Designing a minibinder against a bacterial uracil-DNA glycosylase-like protein

The target is a bacterial protein with a uracil-DNA glycosylase-like domain, and the sequence used may cover only one domain of it. The binder is a helical miniprotein of 64 residues. All structures and changes in binding here come from computation, not experiment.

Target sequence: MGTTRTVINEIKQCKSCDLCYNQAPLVDKKKKADVMWVGLSAVKVECTQTETPLSSSSNTGKLIMQIEDLNVDSEFYKTNLVKCLPLDKNKIRYPKKEEMKSCYNHLEKEIMEFKPKIVFLLGKQVSNFVSNRTVELPSSFRYKPVIKNNTVYISIHHPSYILVYKRKKINAYLKSINQIISKYSKV

Starting binder: SDEFFQQFFNFLKNQGFSKEEILKFSEEELKEFLIKFLEETGLLDFLYEVDIKEFYKEFMKFLR

Structure prediction before any mutation:
Amino acid sequence: MGTTRTVINEIKQCKSCDLCYNQAPLVDKKKKADVMWVGLSAVKVECTQTETPLSSSSNTGKLIMQIEDLNVDSEFYKTNLVKCLPLDKNKIRYPKKEEMKSCYNHLEKEIMEFKPKIVFLLGKQVSNFVSNRTVELPSSFRYKPVIKNNTVYISIHHPSYILVYKRKKINAYLKSINQIISKYSKV
Amino acid sequence: SDEFFQQFFNFLKNQGFSKEEILKFSEEELKEFLIKFLEETGLLDFLYEVDIKEFYKEFMKFLR
Repeated sequence: MGTTRTVINEIKQCKSCDLCYNQAPLVDKKKKADVMWVGLSAVKVECTQTETPLSSSSNTGKLIMQIEDLNVDSEFYKTNLVKCLPLDKNKIRYPKKEEMKSCYNHLEKEIMEFKPKIVFLLGKQVSNFVSNRTVELPSSFRYKPVIKNNTVYISIHHPSYILVYKRKKINAYLKSINQIISKYSKV
Repeated sequence: SDEFFQQFFNFLKNQGFSKEEILKFSEEELKEFLIKFLEETGLLDFLYEVDIKEFYKEFMKFLR
């Protein structure tokens, strides 16, 4: 099947900050990406060698999978801004600004190598960091695209936020995202 | 939402806490149990989306 992308190998071997001692970098195994899901930071998994961000075994990952199953002609790639697990006294914590800055080069290279048509930024925190401004996420789910270098960037609510705060709106959320994928992934 | 808050309250009761005990939790104590609940329900990514102070305030309001 072809070789693993250079950027994936670089991520797996990264020692740029101390987070790699908590958990090895969590990276997808895909060789193509029409659509990227970009979260803020890794969560704990059983085995980083076999698992991906937004694992389908999680309720968050199952919601993502519902979108992917409706769009079988597109290849989906899952990643985070911070590839390793930030911990404070063995408890998950928000990544530090320095950790986000240290890892950001990997995300830039992922986008540069894969050249996705769409990049979904999942939640306000990753969106604010990547866009370098305060991003608003509309309650209507009418998300605003920003086109850069033939890639469509769209900040959306993280699926976990929907599952905690907006469960009655899940179908509207999924419909909005599916419409975005239909519009931009086929060009 | 009230559904998630009810499920989390049920989780805390199953851990052996009364409503009165839960109302006395600090933000940090509530956060520790929230982490456990999110792990069991596959929602750990929510920790990156939540404002803990706001979650605490809203959850305590829900309980009253």

The target's site is built mostly from loops and short helices. One side holds Leu40 to Lys44, Pro86 and Lys91 to Pro95, and the other holds His158 to Arg167, with Asn59 and Thr60 between them. The binder meets it mainly through its fourth helix, with further contacts from its first and third. Each round edits the baseline, the best design so far, and is compared with it. All edited residues belong to the binder.

Round 1 makes Glu3Arg, Thr41Asp and Glu49Gln. Glu3 forms a salt bridge with the target's Arg167, Thr41 makes a backbone hydrogen bond to its Asn59, and Glu49 rests against its His158. The set is expected to hurt binding and is dropped. Positions 41 and 49 keep their contacts, but Arg3 puts a positive charge beside Arg167, and the binder's Ser1 and Gln7 each lose a hydrogen bond. Repulsion is a plausible cause, though the edits cannot be separated.

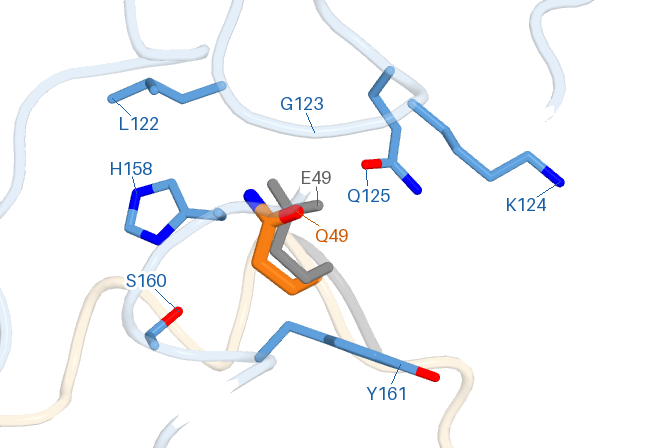
Glu49Gln near the target's Lys124, Gln125 and His158, with the old side chain gray, the new one orange and target residues blue. Each close-up shows one of several predicted models, with close polar atoms joined by dashes; the text follows the consensus of the predictions, so the two can differ.

Round 2 tries Glu58Tyr in the fifth helix, where the glutamate only grazes the target's Tyr165. Predicted affinity is essentially unchanged, and the edit is not kept. Tyr58 finds no lasting partner, although the binder's Phe55 now leans on Tyr165. This position seems peripheral.

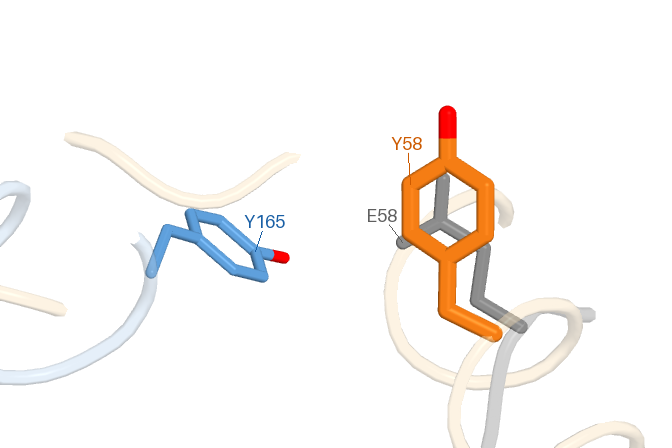
Glu58Tyr and the target's Tyr165.

Round 3 is Val50Ile, at a loop residue that also just brushes the target's Tyr165. The variant is predicted to bind more weakly and is set aside. Ile50 gains a backbone hydrogen bond to the target's Tyr94, and the binder's Glu49 and Glu58 reach Tyr161 and Tyr165 respectively. However, its Tyr48 leaves Pro86 and its Gln7 releases Arg167. The extra bulk may shift the binder at the expense of existing contacts.

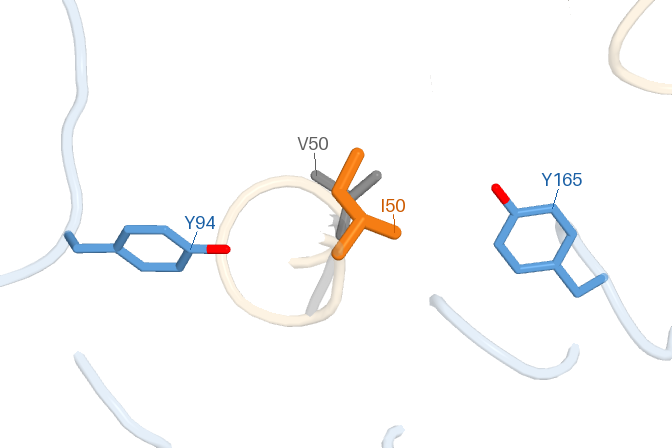
Val50Ile with the target's Tyr94 and Tyr165.

Round 4 combines Phe4Asn, Gly42Ser and Phe46Leu. Phe4 lies on the target's Val164, and Gly42 bonds backbone to backbone with Asn59 and Thr60. Phe46 covers the target's Ser160, Tyr161, Val164 and Tyr165, with a backbone hydrogen bond to Ser160. Predicted affinity falls steeply, and the edits are discarded. The binder cannot be placed reliably, so there are no new contacts to read. Losing both aromatic rings around Val164 could matter, as could adding a side chain to the glycine loop.

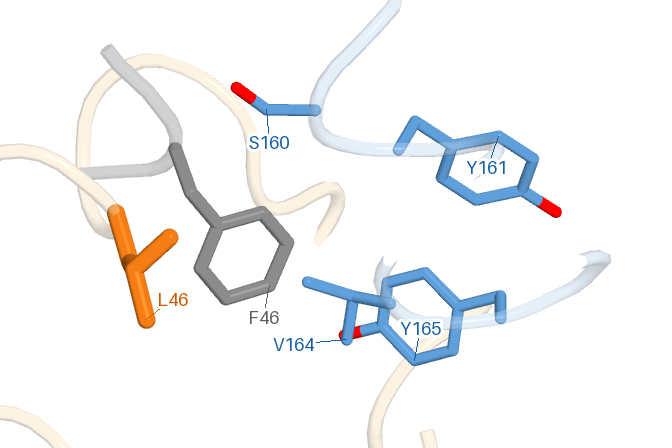
Phe46Leu with the target's Ser160, Tyr161, Val164 and Tyr165.

Round 5 brings Thr41Gly, Asp45Ser and Glu49Met. Thr41 has its backbone bond to the target's Asn59, while both acids sit against His158. This design is far inferior by the score and is dropped. Again the binding position is uncertain. Removing the acids beside the histidine may be costly, and glycine may loosen the end of the third helix, but neither effect is isolated.

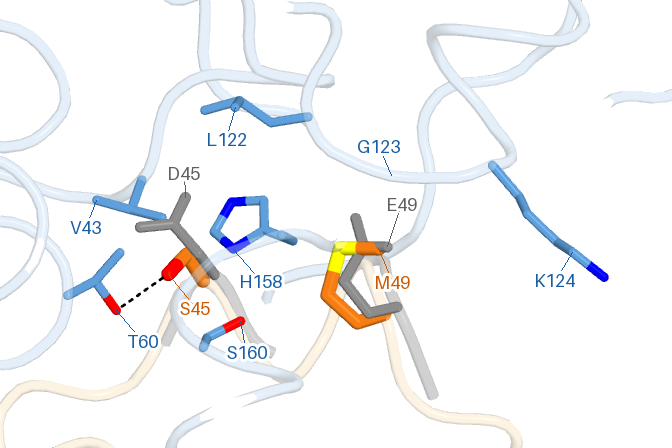
Glu49Met and Asp45Ser near the target's Thr60, Lys124 and His158.

Round 6 makes Glu49Leu alone, replacing an acid that contacts the target's His158. It is predicted to weaken binding greatly, so the glutamate stays. Leu49 touches both His158 and Tyr161, and the binder's Tyr48 gains a backbone hydrogen bond to Gln125, but its Phe46 loses Tyr161. The added nonpolar contact apparently cannot replace what the carboxylate provides.

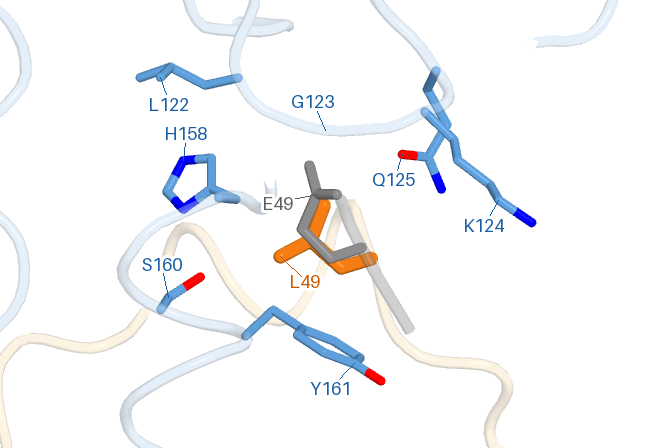
Glu49Leu among the target's Lys124, Gln125, His158 and Tyr161.

Round 7 tests Glu49Phe at the same spot against the target's His158. The edit is expected to hurt badly and is not kept. The ring reaches the target's Gly123 and Gln125 as well as His158, while the binder's Tyr48 bonds to Gln125 through the backbone and slips off Pro86. Since every replacement tried here removes the charge, an acid may suit the polar surroundings of His158 and Lys124, although no salt bridge is seen.

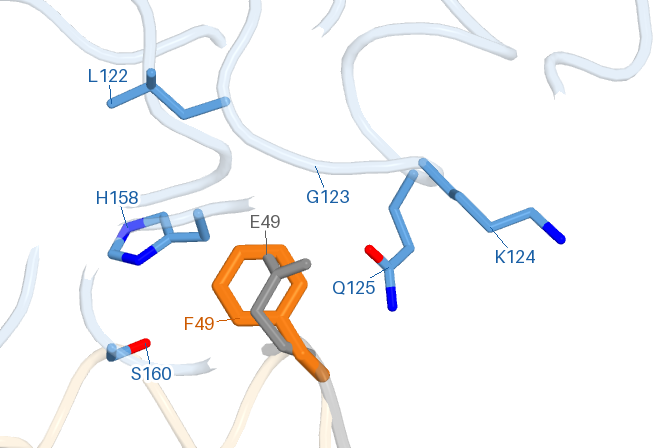
Glu49Phe with the target's Gly123, Gln125 and His158.

Round 8 groups Glu3Asp, Leu43Ile and Phe46Gln. Glu3 pairs with the target's Arg167, Leu43 nestles against Asn59, Ser160 and Leu163, and Phe46 spans the patch from Ser160 to Tyr165. The design is predicted to bind much more weakly and is abandoned. No dependable complex emerges. Polar glutamine seems a poor substitute for a ring on this largely nonpolar patch, and isoleucine's branching may also fit badly.

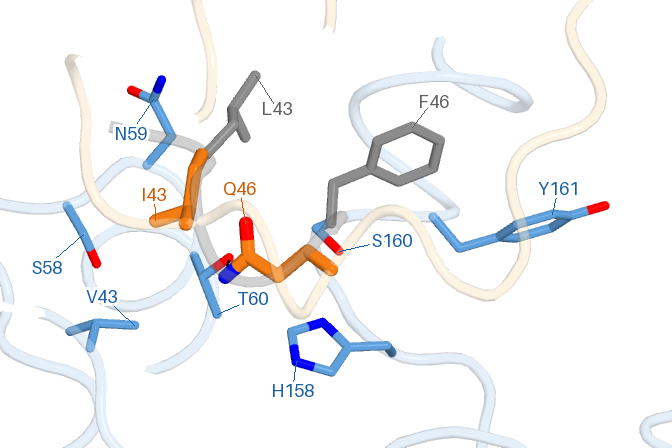
Phe46Gln and Leu43Ile near the target's Asn59, Ser160 and Tyr161.

Round 9 is Leu43Lys, changing only the residue that sits among the target's Asn59, Ser160 and Leu163. Predicted affinity drops sharply, and leucine is retained. Lys43 reaches only Asn59. The binder's Asp45 gains a hydrogen bond to Thr60, but the bonds from its Gly42 to Asn59, Phe46 to Ser160 and Gln7 to Arg167 disappear. Leucine's shape and nonpolar surface probably seat the neighboring backbone against the target.

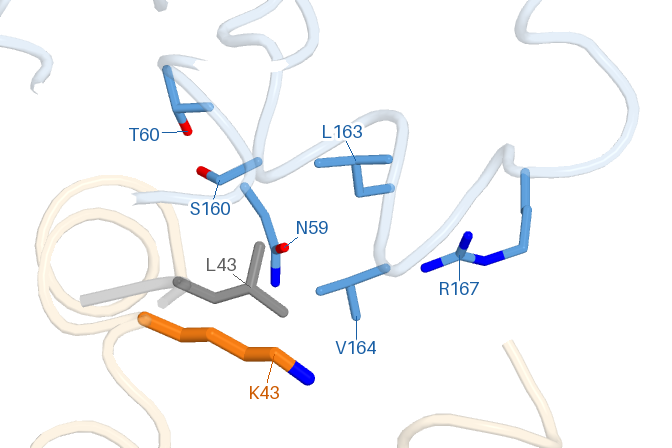
Leu43Lys with the target's Asn59, Ser160 and Leu163.

Round 10 makes Phe4Met, Gly42Glu and Leu43Ser. Phe4 contacts the target's Val164, Gly42 bonds to the backbone of Asn59 and Thr60, and Leu43 touches Asn59, Ser160 and Leu163. Together they are expected to hurt severely, and none is kept. Met4 still meets Val164, but Glu42 holds only Asn59, and Ser43 trades its packing for a hydrogen bond to Asn59. The binder's Asp45 picks up Thr60, while its Phe46 loses Tyr161 and its bond to Ser160. The resemblance to round 9 suggests that losing leucine contributes.

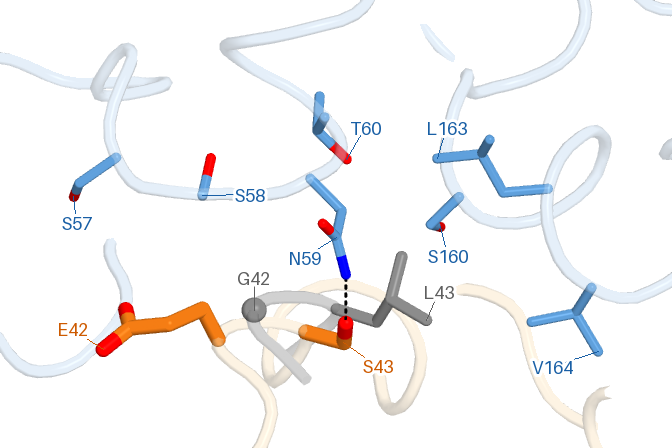
Leu43Ser and Gly42Glu beside the target's Asn59, Thr60, Ser160 and Leu163.

Round 11 applies Phe4Leu, Asp45Glu and Glu58Asp. The old residues touch the target's Val164, His158 and, faintly, Tyr165, respectively. The variant is inferior by the score, so the baseline stands. Glu45 adds contact with the target's Val43 and a hydrogen bond to Thr60, Leu4 keeps Val164, and Asp58 has no stable partner. Meanwhile the binder's Glu3 and Gln7 lose their bonds to Arg167, and its Tyr48 leaves Pro86. A less well seated first helix may outweigh any gain at position 45.

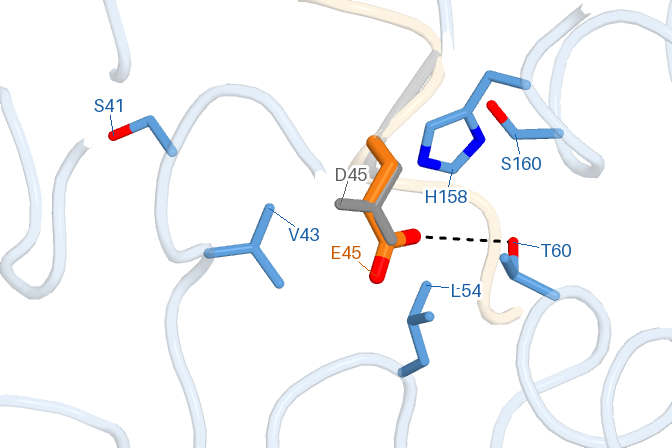
Asp45Glu with the target's Val43, Thr60 and His158.

Round 12 tries Leu44Gln, where the leucine contacts only the target's Val43. The edit is predicted to strengthen binding, and this design becomes the baseline. Gln44 keeps Val43, extends to the target's Lys44 and Ile92, and hydrogen bonds to the Lys44 backbone. The binder's Glu39 also forms a salt bridge with that lysine. Glutamine probably suits this loop because its stem can pack while its amide satisfies an exposed backbone group.

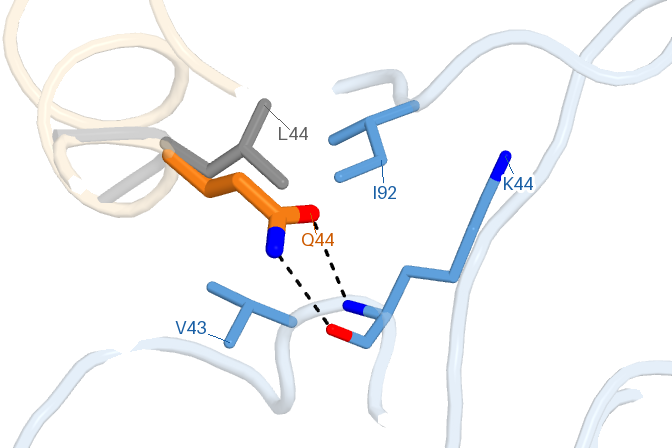
Leu44Gln with the target's Val43, Lys44 and Ile92.

Round 13 makes Ile35Gln, at a third-helix residue lying against the target's Lys91. Predicted binding is about level, and the edit is not adopted. Gln35 keeps that contact, which seems not to need a nonpolar side chain. The binder's Glu39 loses its salt bridge and its Gln44 leaves Ile92 at no evident cost, so those contacts may be secondary.

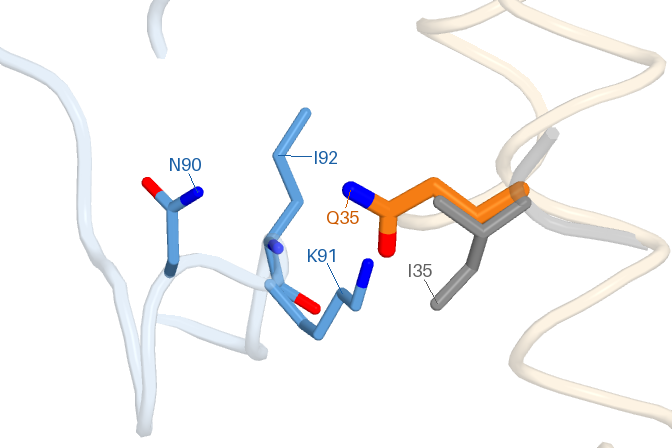
Ile35Gln near the target's Lys91 and Ile92.

Round 14 tests Glu3Asp by itself, shortening a side chain that rests against the target's Arg167 in this baseline. The two designs are about equal by the score, and Glu3 stays. Asp3 makes a salt bridge with the arginine, so either acid appears to serve. This edit is therefore unlikely to explain round 8.

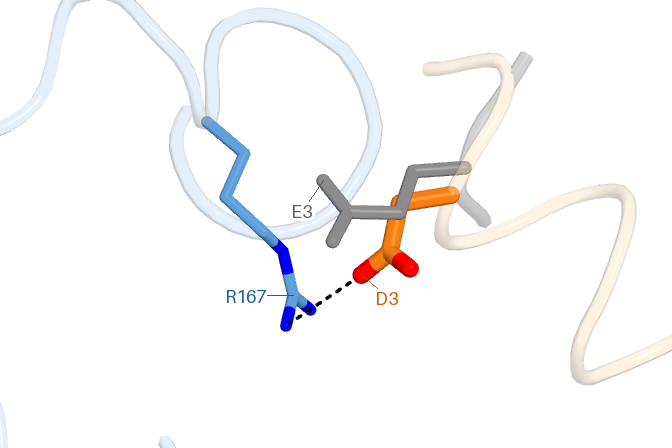
Glu3Asp and the target's Arg167.

Round 15 combines Glu39Tyr, Tyr48Phe and Phe55Tyr. Glu39 pairs with the target's Lys44, and Phe55 leans on Tyr165. Tyr48 sits among the target's Leu40, Ser41, Pro86, Ile92, Tyr94 and Pro95 and hydrogen bonds to the Ala42 backbone. Predicted affinity falls a long way, and the set is dropped. Phe48 stays in the pocket and touches Val43, but loses Pro86 and the hydrogen bond. Tyr39 and Tyr55 hardly reach their partners. The missing hydroxyl at 48 is a likely factor, though it is not tested alone.

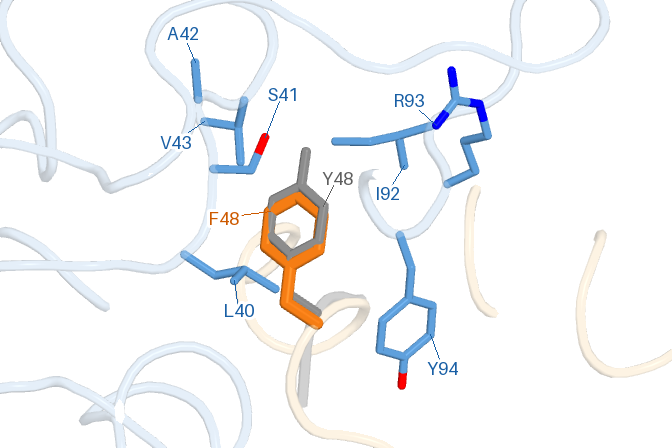
Tyr48Phe among the target's Leu40, Ser41, Ala42, Ile92 and Tyr94.

Round 16 makes Glu32Asp, Thr41Val and Asp45Glu. Glu32 has a salt bridge with the target's Lys91, Thr41 a backbone bond to Asn59, and Asp45 a contact with His158. The design is predicted to bind more tightly and becomes the baseline. Asp32 keeps the salt bridge and also packs against the lysine, while Val41 keeps the backbone bond. The longer Glu45 retains His158, reaches the target's Val43 and hydrogen bonds to Thr60. That reach may help, but the same edit belongs to the inferior design of round 11, so the credit stays with the set.

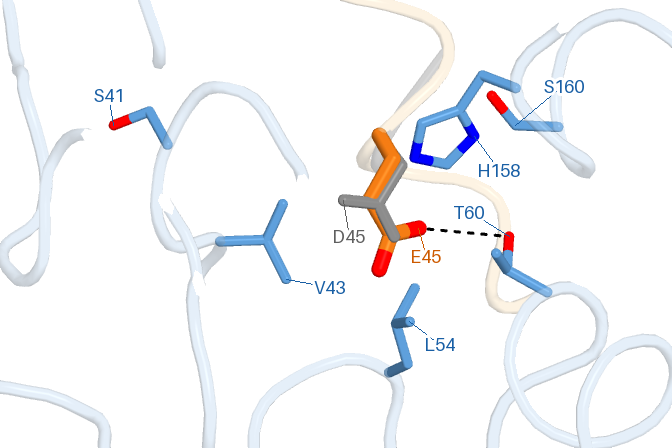
Asp45Glu between the target's Val43, Thr60 and His158.

Round 17 brings Glu3Arg, Gln44Ser and Glu45Gln. Glu3 pairs with the target's Arg167, Gln44 engages Val43, Lys44 and Ile92, and Glu45 touches Val43, Thr60 and His158. The edits are predicted to weaken binding and are not kept. Arg3 again faces a like charge, and the short Ser44 reaches only Val43, whereas Gln45 keeps its contacts and adds Leu54. The binder's Gln7, Glu39 and Gly42 lose their bonds to Arg167, Lys44 and Thr60, respectively. Repulsion and lost reach could both contribute.

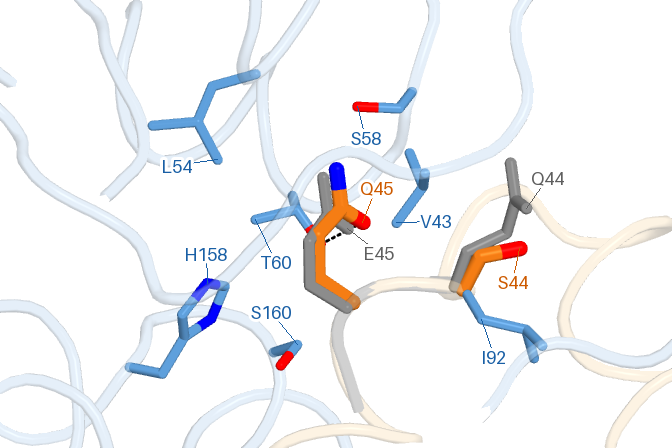
Glu45Gln and Gln44Ser near the target's Val43, Leu54, Thr60, Ile92 and His158.

The best design is the baseline from round 16, carrying Glu32Asp, Thr41Val, Leu44Gln and Asp45Glu. It is predicted to bind much more tightly than the starting binder, and its interface is modelled with confidence.

Final binder: SDEFFQQFFNFLKNQGFSKEEILKFSEEELKDFLIKFLEEVGLQEFLYEVDIKEFYKEFMKFLR

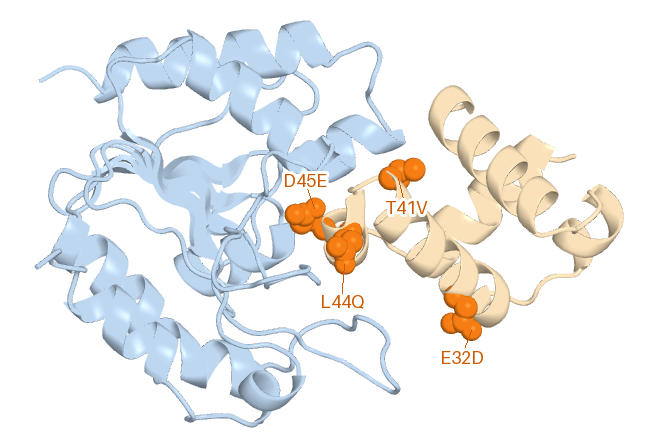
The final complex, with the target pale blue, the binder pale orange and side chains that differ from the start shown as orange spheres.

The predictions favor a binder whose interface centers on positions 42 to 49. Single edits support leucine at 43 against the target's Ser160 and Leu163, glutamine at 44 to bond with its Lys44 backbone, and glutamate at 49 beside its His158. Evidence from grouped edits favors glycine at 42 by the target's Asn59 and Thr60, glutamate at 45 reaching Thr60, phenylalanine at 4 and 46 around Val164, and tyrosine at 48 bonding to Ala42. At the edges, acids at 3 and 32 complement the target's Arg167 and Lys91, while 35 and 58 each tolerate the change tried alone. The predictions argue against nonpolar residues at 49, lysine at 43, isoleucine at 50 and, less directly, a positive charge facing Arg167.